A histidine on a helix of the target is the landmark of this site, with side chains from two loops of the starting nanobody gathered against it. The target is the molybdopterin synthase sulfur carrier subunit of Thalassotalea agarivorans. All structures and binding outcomes described here are computed, and none has been measured.

Target sequence: MVTIRFFAALKEQLDCSSLTIDKTDISDIAALKAHLVDVNPHWKEALLNNALLASVNHQMVNEQCAIKQGDEVAFFPPVTGG

Starting nanobody: QVQLVESGGGLVQAGGSLRLSCAASESLSSFIHIGWFRQAPGPEREFVATILTRSGRTYYRNSVKGRFTISRDNAKNTVYLQMNNMKPEDTAVYYCAALPRATSPGSPSRYYWGQGTQVTVSS

Numbering runs sequentially along each chain, without an antibody scheme. The histidine, target His42, meets binder His33 from CDR1, the first binding loop, and Leu52 and Tyr59 from CDR2. CDR3 lies along the target strand from Ser18 to Thr20, while binder Arg54 and Arg101 form salt bridges with target Asp15. Each variant is made from the best design so far, called the baseline, and compared with it.

## Variant 1: Tyr111 to Ala

Mutating binder Tyr111 to Ala has a large negative predicted effect. This CDR3 tyrosine rests against target Leu19 and Val39 and hydrogen-bonds to Asn40. With alanine, the binder cannot be placed reliably on the target, perhaps because a methyl group covers so little of this nonpolar patch.

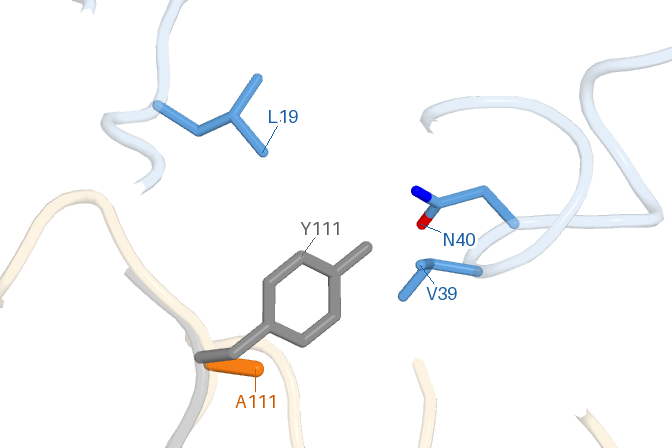
Tyr111 to Ala, overlaid on the earlier pose, with the old side chain gray, the new one orange, and target Leu19, Val39 and Asn40 blue. Here and below, any dashes link polar atoms that lie close in one sampled model; the description keeps to bonds found in a majority of the models.

## Variant 2: Arg110 to Asn

With Arg110 to Asn in the binder's CDR3, the modelled interaction gets weaker. The arginine only grazes target Thr20, yet the variant has no dependable binding geometry. So faint a contact does not explain the loss.

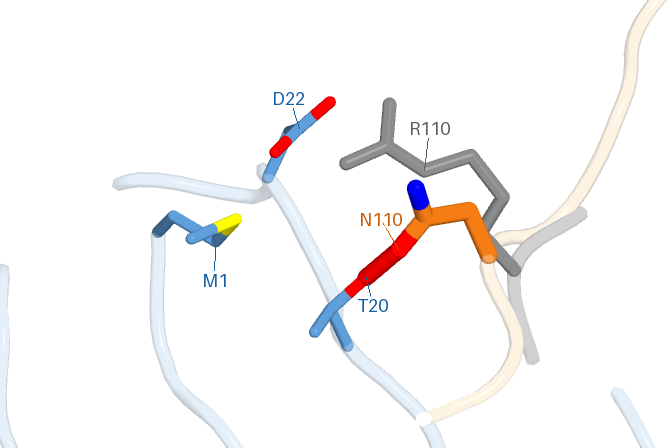
Arg110 to Asn, with target Met1, Thr20 and Asp22.

## Variant 3: Thr50 to Ala and Arg110 to Tyr

A binder combining Thr50 to Ala with Arg110 to Tyr is far inferior by the score. Thr50, in CDR2, has no lasting contact with the target, and Arg110 has only its light touch on target Thr20. The variant's placement is uncertain, and the cost cannot be divided between the two mutations.

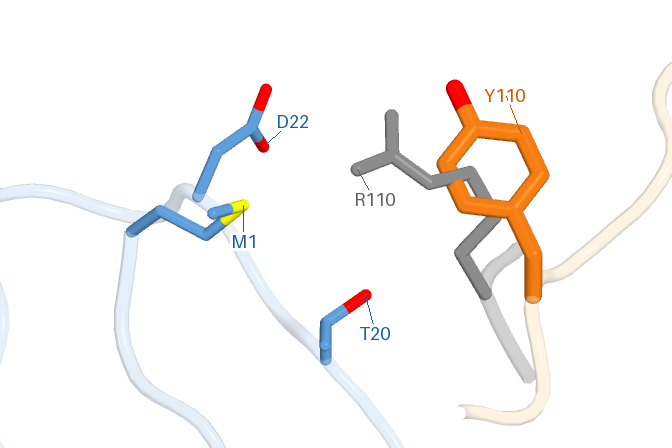
Arg110 to Tyr, with target Met1, Thr20 and Asp22.

## Variant 4: Tyr111 to Phe

The predicted effect of binder Tyr111 to Phe is positive, and this variant becomes the baseline. Removing the hydroxyl ends the hydrogen bond to target Asn40, and the ring also loses target Leu19. It stays against target Val39, where binder Trp113, a framework residue, now joins it. The valine's surroundings seem to suit a plain hydrophobic ring, possibly because the hydrogen bond does not repay the cost of taking a hydroxyl out of water.

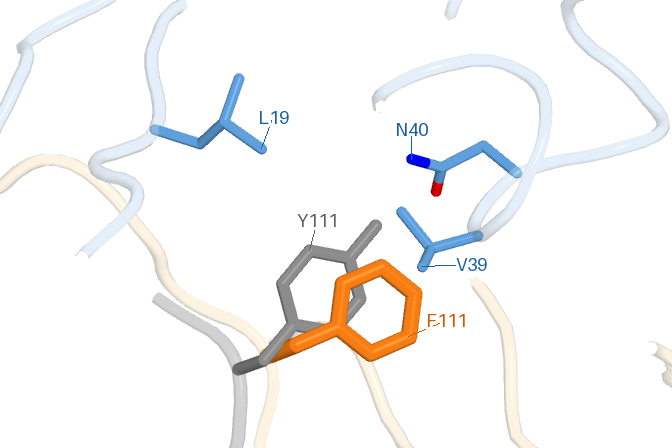
Tyr111 to Phe, with target Leu19, Val39 and Asn40.

## Variant 5: Leu99 to Ile

Changing Leu99 to Ile in CDR3 weakens the modelled interaction. Leucine sits against target Trp43, whereas isoleucine only brushes target Leu19 and Asn40. The two are equal in size, so shape is the likely cause: isoleucine branches nearer the backbone and may be unable to present the same surface to the indole ring.

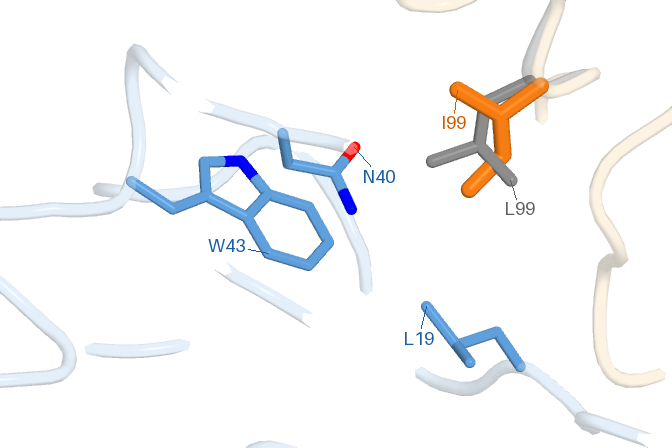
Leu99 to Ile, with target Leu19, Asn40 and Trp43.

## Variant 6: Arg54 to Thr

Arg54 to Thr in CDR2 leaves the design about level by the score, and the baseline stands. The salt bridge to target Asp15 dwindles to a marginal contact, and binder Trp113 comes off target Val39. The bridge appears dispensable, perhaps because binder Arg101 also pairs with that aspartate.

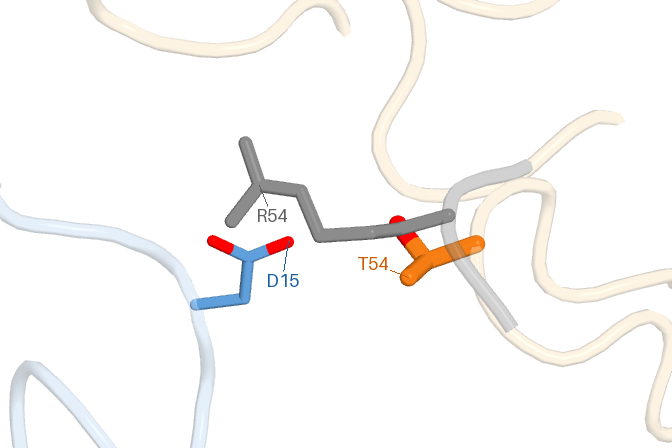
Arg54 to Thr, with target Asp15.

## Variant 7: Leu99 to Phe

The modelled interaction gets much weaker on mutating binder Leu99 to Phe. In place of leucine's fit against target Trp43, no trustworthy arrangement of the complex emerges. A rigid aromatic ring may be too bulky for this space.

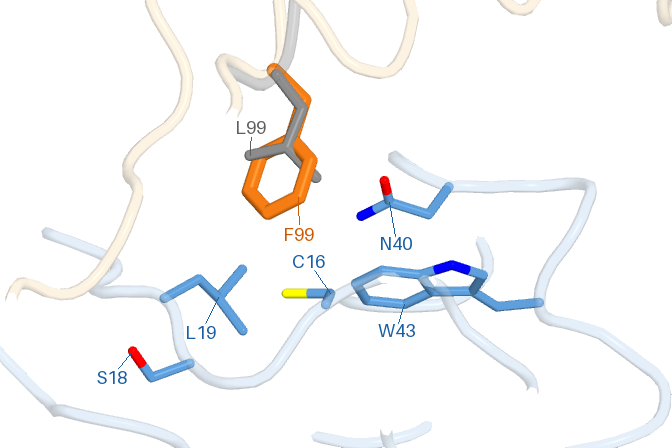
Leu99 to Phe, with target Cys16, Ser18, Leu19, Asn40 and Trp43.

## Variant 8: Pro105 to Arg

For Pro105 to Arg in CDR3, the predicted effect is roughly neutral, and the mutation is not kept. Neither residue holds a steady contact with the target, which may be why such different side chains are tolerated.

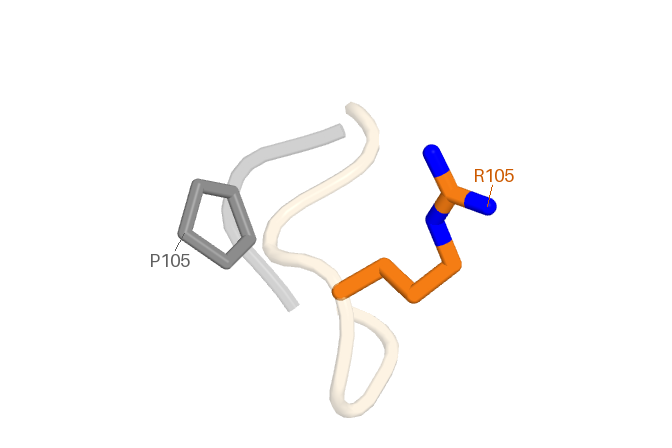
Pro105 to Arg, with the old binder overlaid on the new pose and no target residue near enough to draw.

## Variant 9: Arg110 to Tyr

Made alone, binder Arg110 to Tyr is inferior by the score. Arginine lightly touches target Thr20 and Asp22, while tyrosine settles against Thr20 only. Elsewhere, binder Trp113 loses target Val39, and binder Glu44 comes near the like charge of target Asp25. Since both asparagine and tyrosine fall short here, a positive charge near target Asp22 may matter more than added packing.

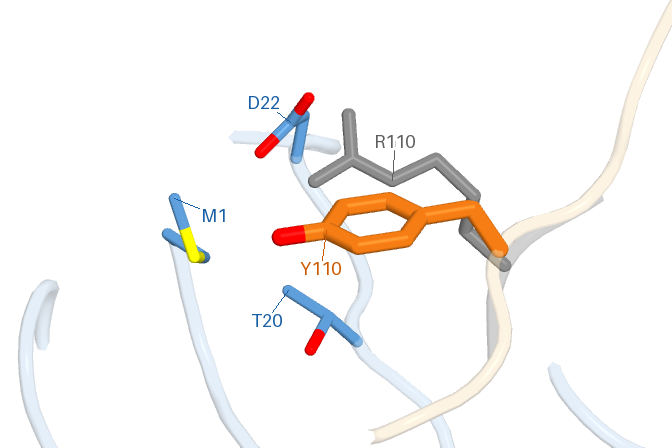
Arg110 to Tyr, shown beside target Met1, Thr20 and Asp22.

## Variant 10: Ile32 to Asn

With Ile32 to Asn in CDR1, the modelled interaction gets stronger, and Asn32 joins Phe111 in the baseline. Isoleucine leans on target Cys16. Asparagine instead hydrogen-bonds to the backbone of target Leu14 and Asp15, and to His42. An amide can both donate and accept hydrogen bonds, so it probably satisfies polar groups to which a hydrocarbon offers nothing.

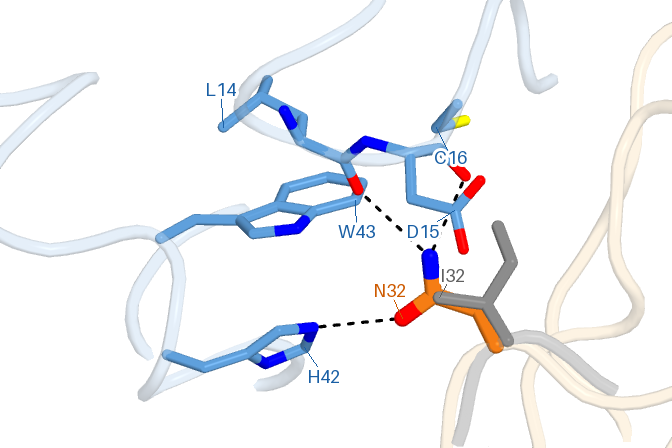
Ile32 to Asn, with target Leu14, Asp15, Cys16, His42 and Trp43.

## Variant 11: Tyr59 to Asp

The predicted effect of Tyr59 to Asp in CDR2 is strongly negative. Tyrosine lies against target His42, which the short aspartate scarcely reaches. Lost packing is a likely cause, and a new negative charge facing an acidic target may add to it.

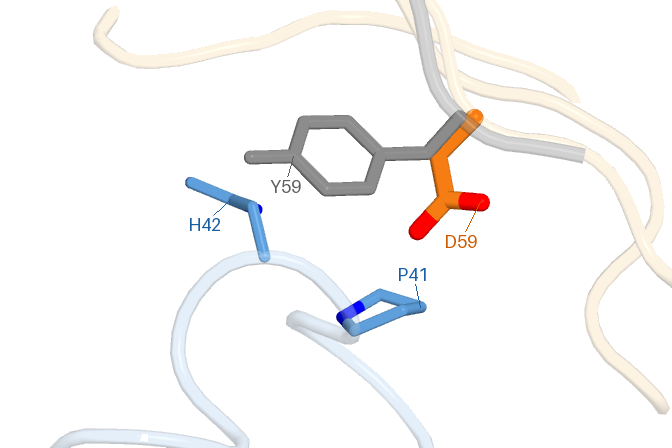
Tyr59 to Asp, with target Pro41 and His42.

## Variant 12: Arg54 to Thr

On the baseline carrying Asn32, binder Arg54 to Thr leaves the modelled interaction essentially unchanged and is not adopted. Once more, the salt bridge with target Asp15 gives way to a glancing contact. The repetition supports the view that this ion pair contributes little.

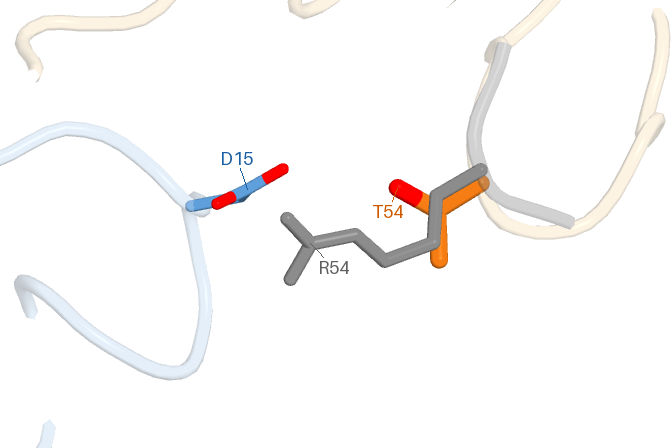
Arg54 to Thr, shown beside target Asp15.

## Variant 13: Pro108 to Gln

Pro108 to Gln in CDR3 is about even with the baseline by the score, so proline stays. Proline spans target Ser18, Leu19 and Thr20, whereas glutamine meets only Thr20. A backbone hydrogen bond that the current baseline makes from binder Pro105 to target Arg5 also disappears. The contacts do not explain why these losses cost so little.

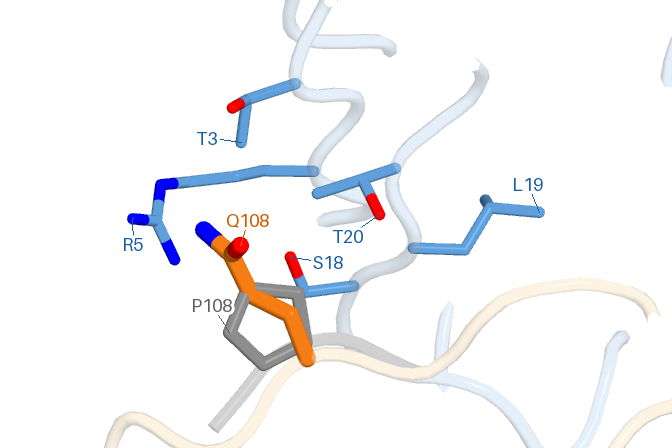
Pro108 to Gln, with target Thr3, Arg5, Ser18, Leu19 and Thr20.

## Variant 14: His33 to Tyr and Phe111 to Tyr

Together, binder His33 to Tyr and Phe111 to Tyr make the modelled interaction far weaker. Position 33 stays against target His42 but trades its hydrogen bond to Asn40 for one to the backbone of Val39. Binder Tyr111 contacts target Leu19, Ile21, Val39 and Asn40 and hydrogen-bonds to the last, where phenylalanine meets just Val39. Broader contact is evidently no guarantee of a gain. Variant 4 casts suspicion on the restored hydroxyl, but the share due to Tyr33 is unknown.

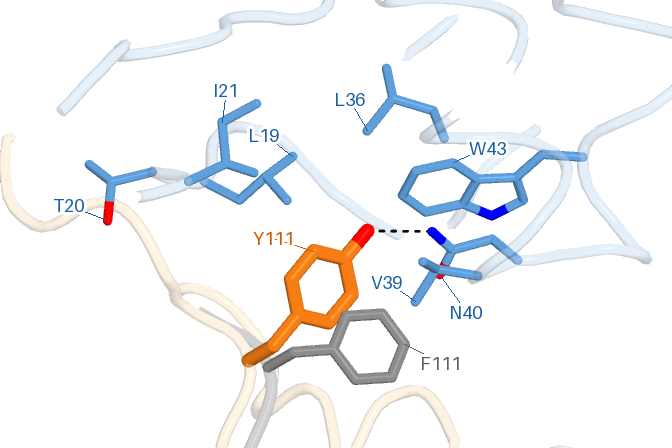
Phe111 to Tyr, with target residues including Leu19, Ile21, Val39 and Asn40.

## Variant 15: Tyr59 to Ile and Pro105 to Asn

The binder with Tyr59 to Ile and Pro105 to Asn is superior by the score, and both mutations enter the baseline. Isoleucine preserves the packing against target His42. Asn105 has no stable target contact, so the backbone hydrogen bond to target Arg5 goes, while binder His33 gains one to the backbone of target Val39. A smaller hydrophobic side chain at 59 may let the target helix settle more closely, although neither mutation is tested alone.

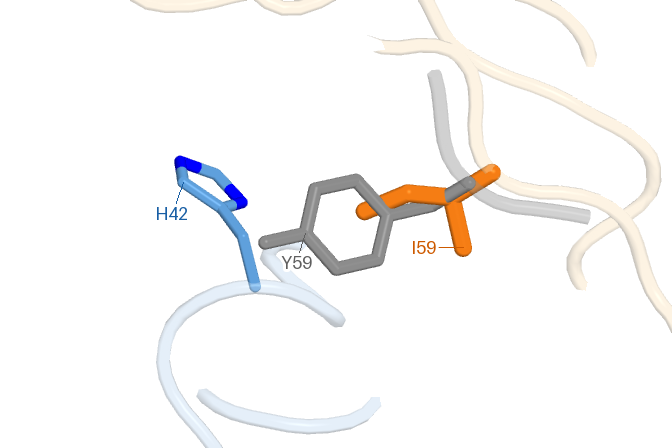
Tyr59 to Ile, with target His42.

## Variant 16: Phe111 to Trp

Binder Phe111 to Trp has a sharply negative predicted effect. Tryptophan keeps the contact with target Val39 and adds one with Asn40, so no contact lost at this position explains the result. The larger ring may crowd target Asn40, a hydrogen-bond partner of binder His33.

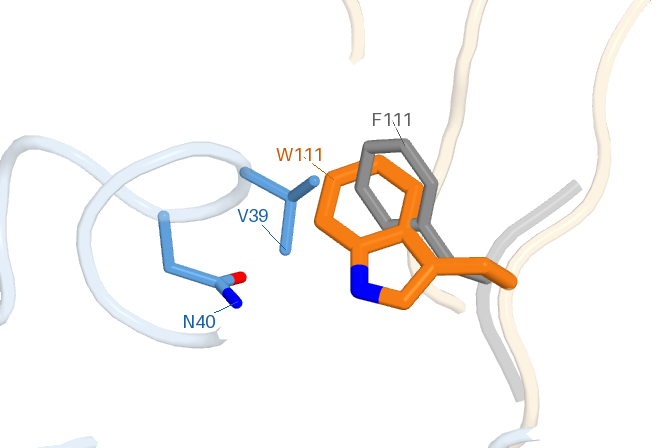
Phe111 to Trp, with target Val39 and Asn40.

## Variant 17: Arg54 to Val and Leu99 to Met

Pairing Arg54 to Val with Leu99 to Met gives a binder that is inferior by the score. Valine gives up the salt bridge and hardly meets target Asp15, while methionine retains target Trp43 and also reaches Leu19. Because position 54 tolerates threonine and the other replacements at 99 fare poorly, the flexible methionine is the likelier cause, though this variant does not isolate it.

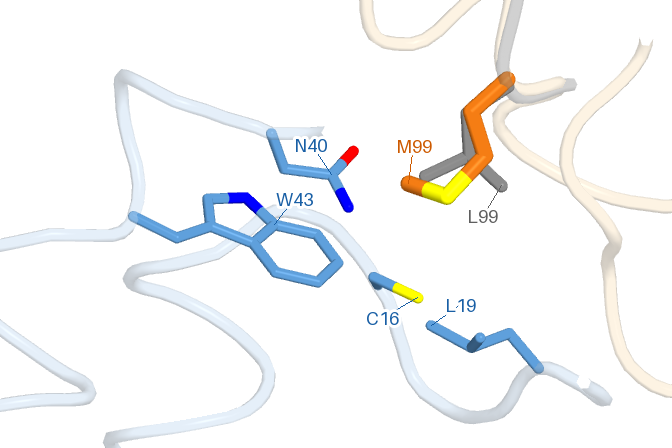
Leu99 to Met, with target Cys16, Leu19, Asn40 and Trp43.

## Variant 18: Phe111 to Tyr

When binder Phe111 to Tyr is the only mutation, the modelled interaction gets much weaker. Phenylalanine rests on target Val39, but with tyrosine no reliable docking is found. This agrees with variant 4 and suggests that the hydroxyl itself is unwelcome here.

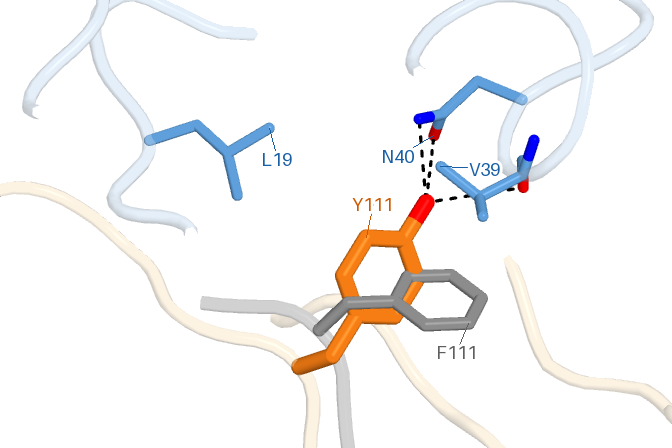
Phe111 to Tyr, with target Leu19, Val39 and Asn40.

## The resulting design

The best design overall is variant 15, which carries Ile32 to Asn, Tyr59 to Ile, Pro105 to Asn and Tyr111 to Phe. It is far superior to the starting nanobody by the score, and its interface is predicted with moderate confidence.

Final sequence: QVQLVESGGGLVQAGGSLRLSCAASESLSSFNHIGWFRQAPGPEREFVATILTRSGRTIYRNSVKGRFTISRDNAKNTVYLQMNNMKPEDTAVYYCAALPRATSNGSPSRFYWGQGTQVTVSS

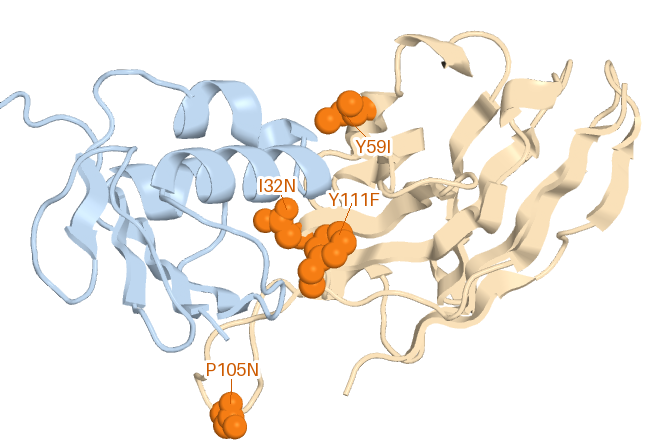
The whole final complex, with the target pale blue, the binder pale orange and the side chains that differ from the start as orange spheres.

## What the target asks of a binder

Around target His42, the predictions favor hydrogen bonding combined with nonpolar packing: an amide at binder position 32 that also reaches the target backbone, and a hydrophobic side chain such as isoleucine at 59. At the hydrophobic contacts they favor particular shapes, with phenylalanine at binder 111 against target Val39 and leucine at binder 99 against target Trp43. They also prefer arginine at binder 110, which forms a salt bridge with target Asp22 in the final model.

Further support comes from binder His33, bonded to target Val39 and Asn40, and binder Ser109, paired backbone to backbone with target Ser18 and Thr20. Binder Phe37, Phe47, Leu52 and Trp113 line the target's Val39 to His42 stretch, and binder Arg101 pairs with target Asp15, though none of these supporting residues is tested alone. Binder positions 54, 105 and 108 tolerate the single mutations tried.

The predictions argue against alanine, tyrosine or tryptophan at binder 111, isoleucine, phenylalanine and possibly methionine at 99, aspartate at 59, and asparagine or tyrosine at 110. At this site they favor side chains matched in size and polarity over those that simply touch more of the target.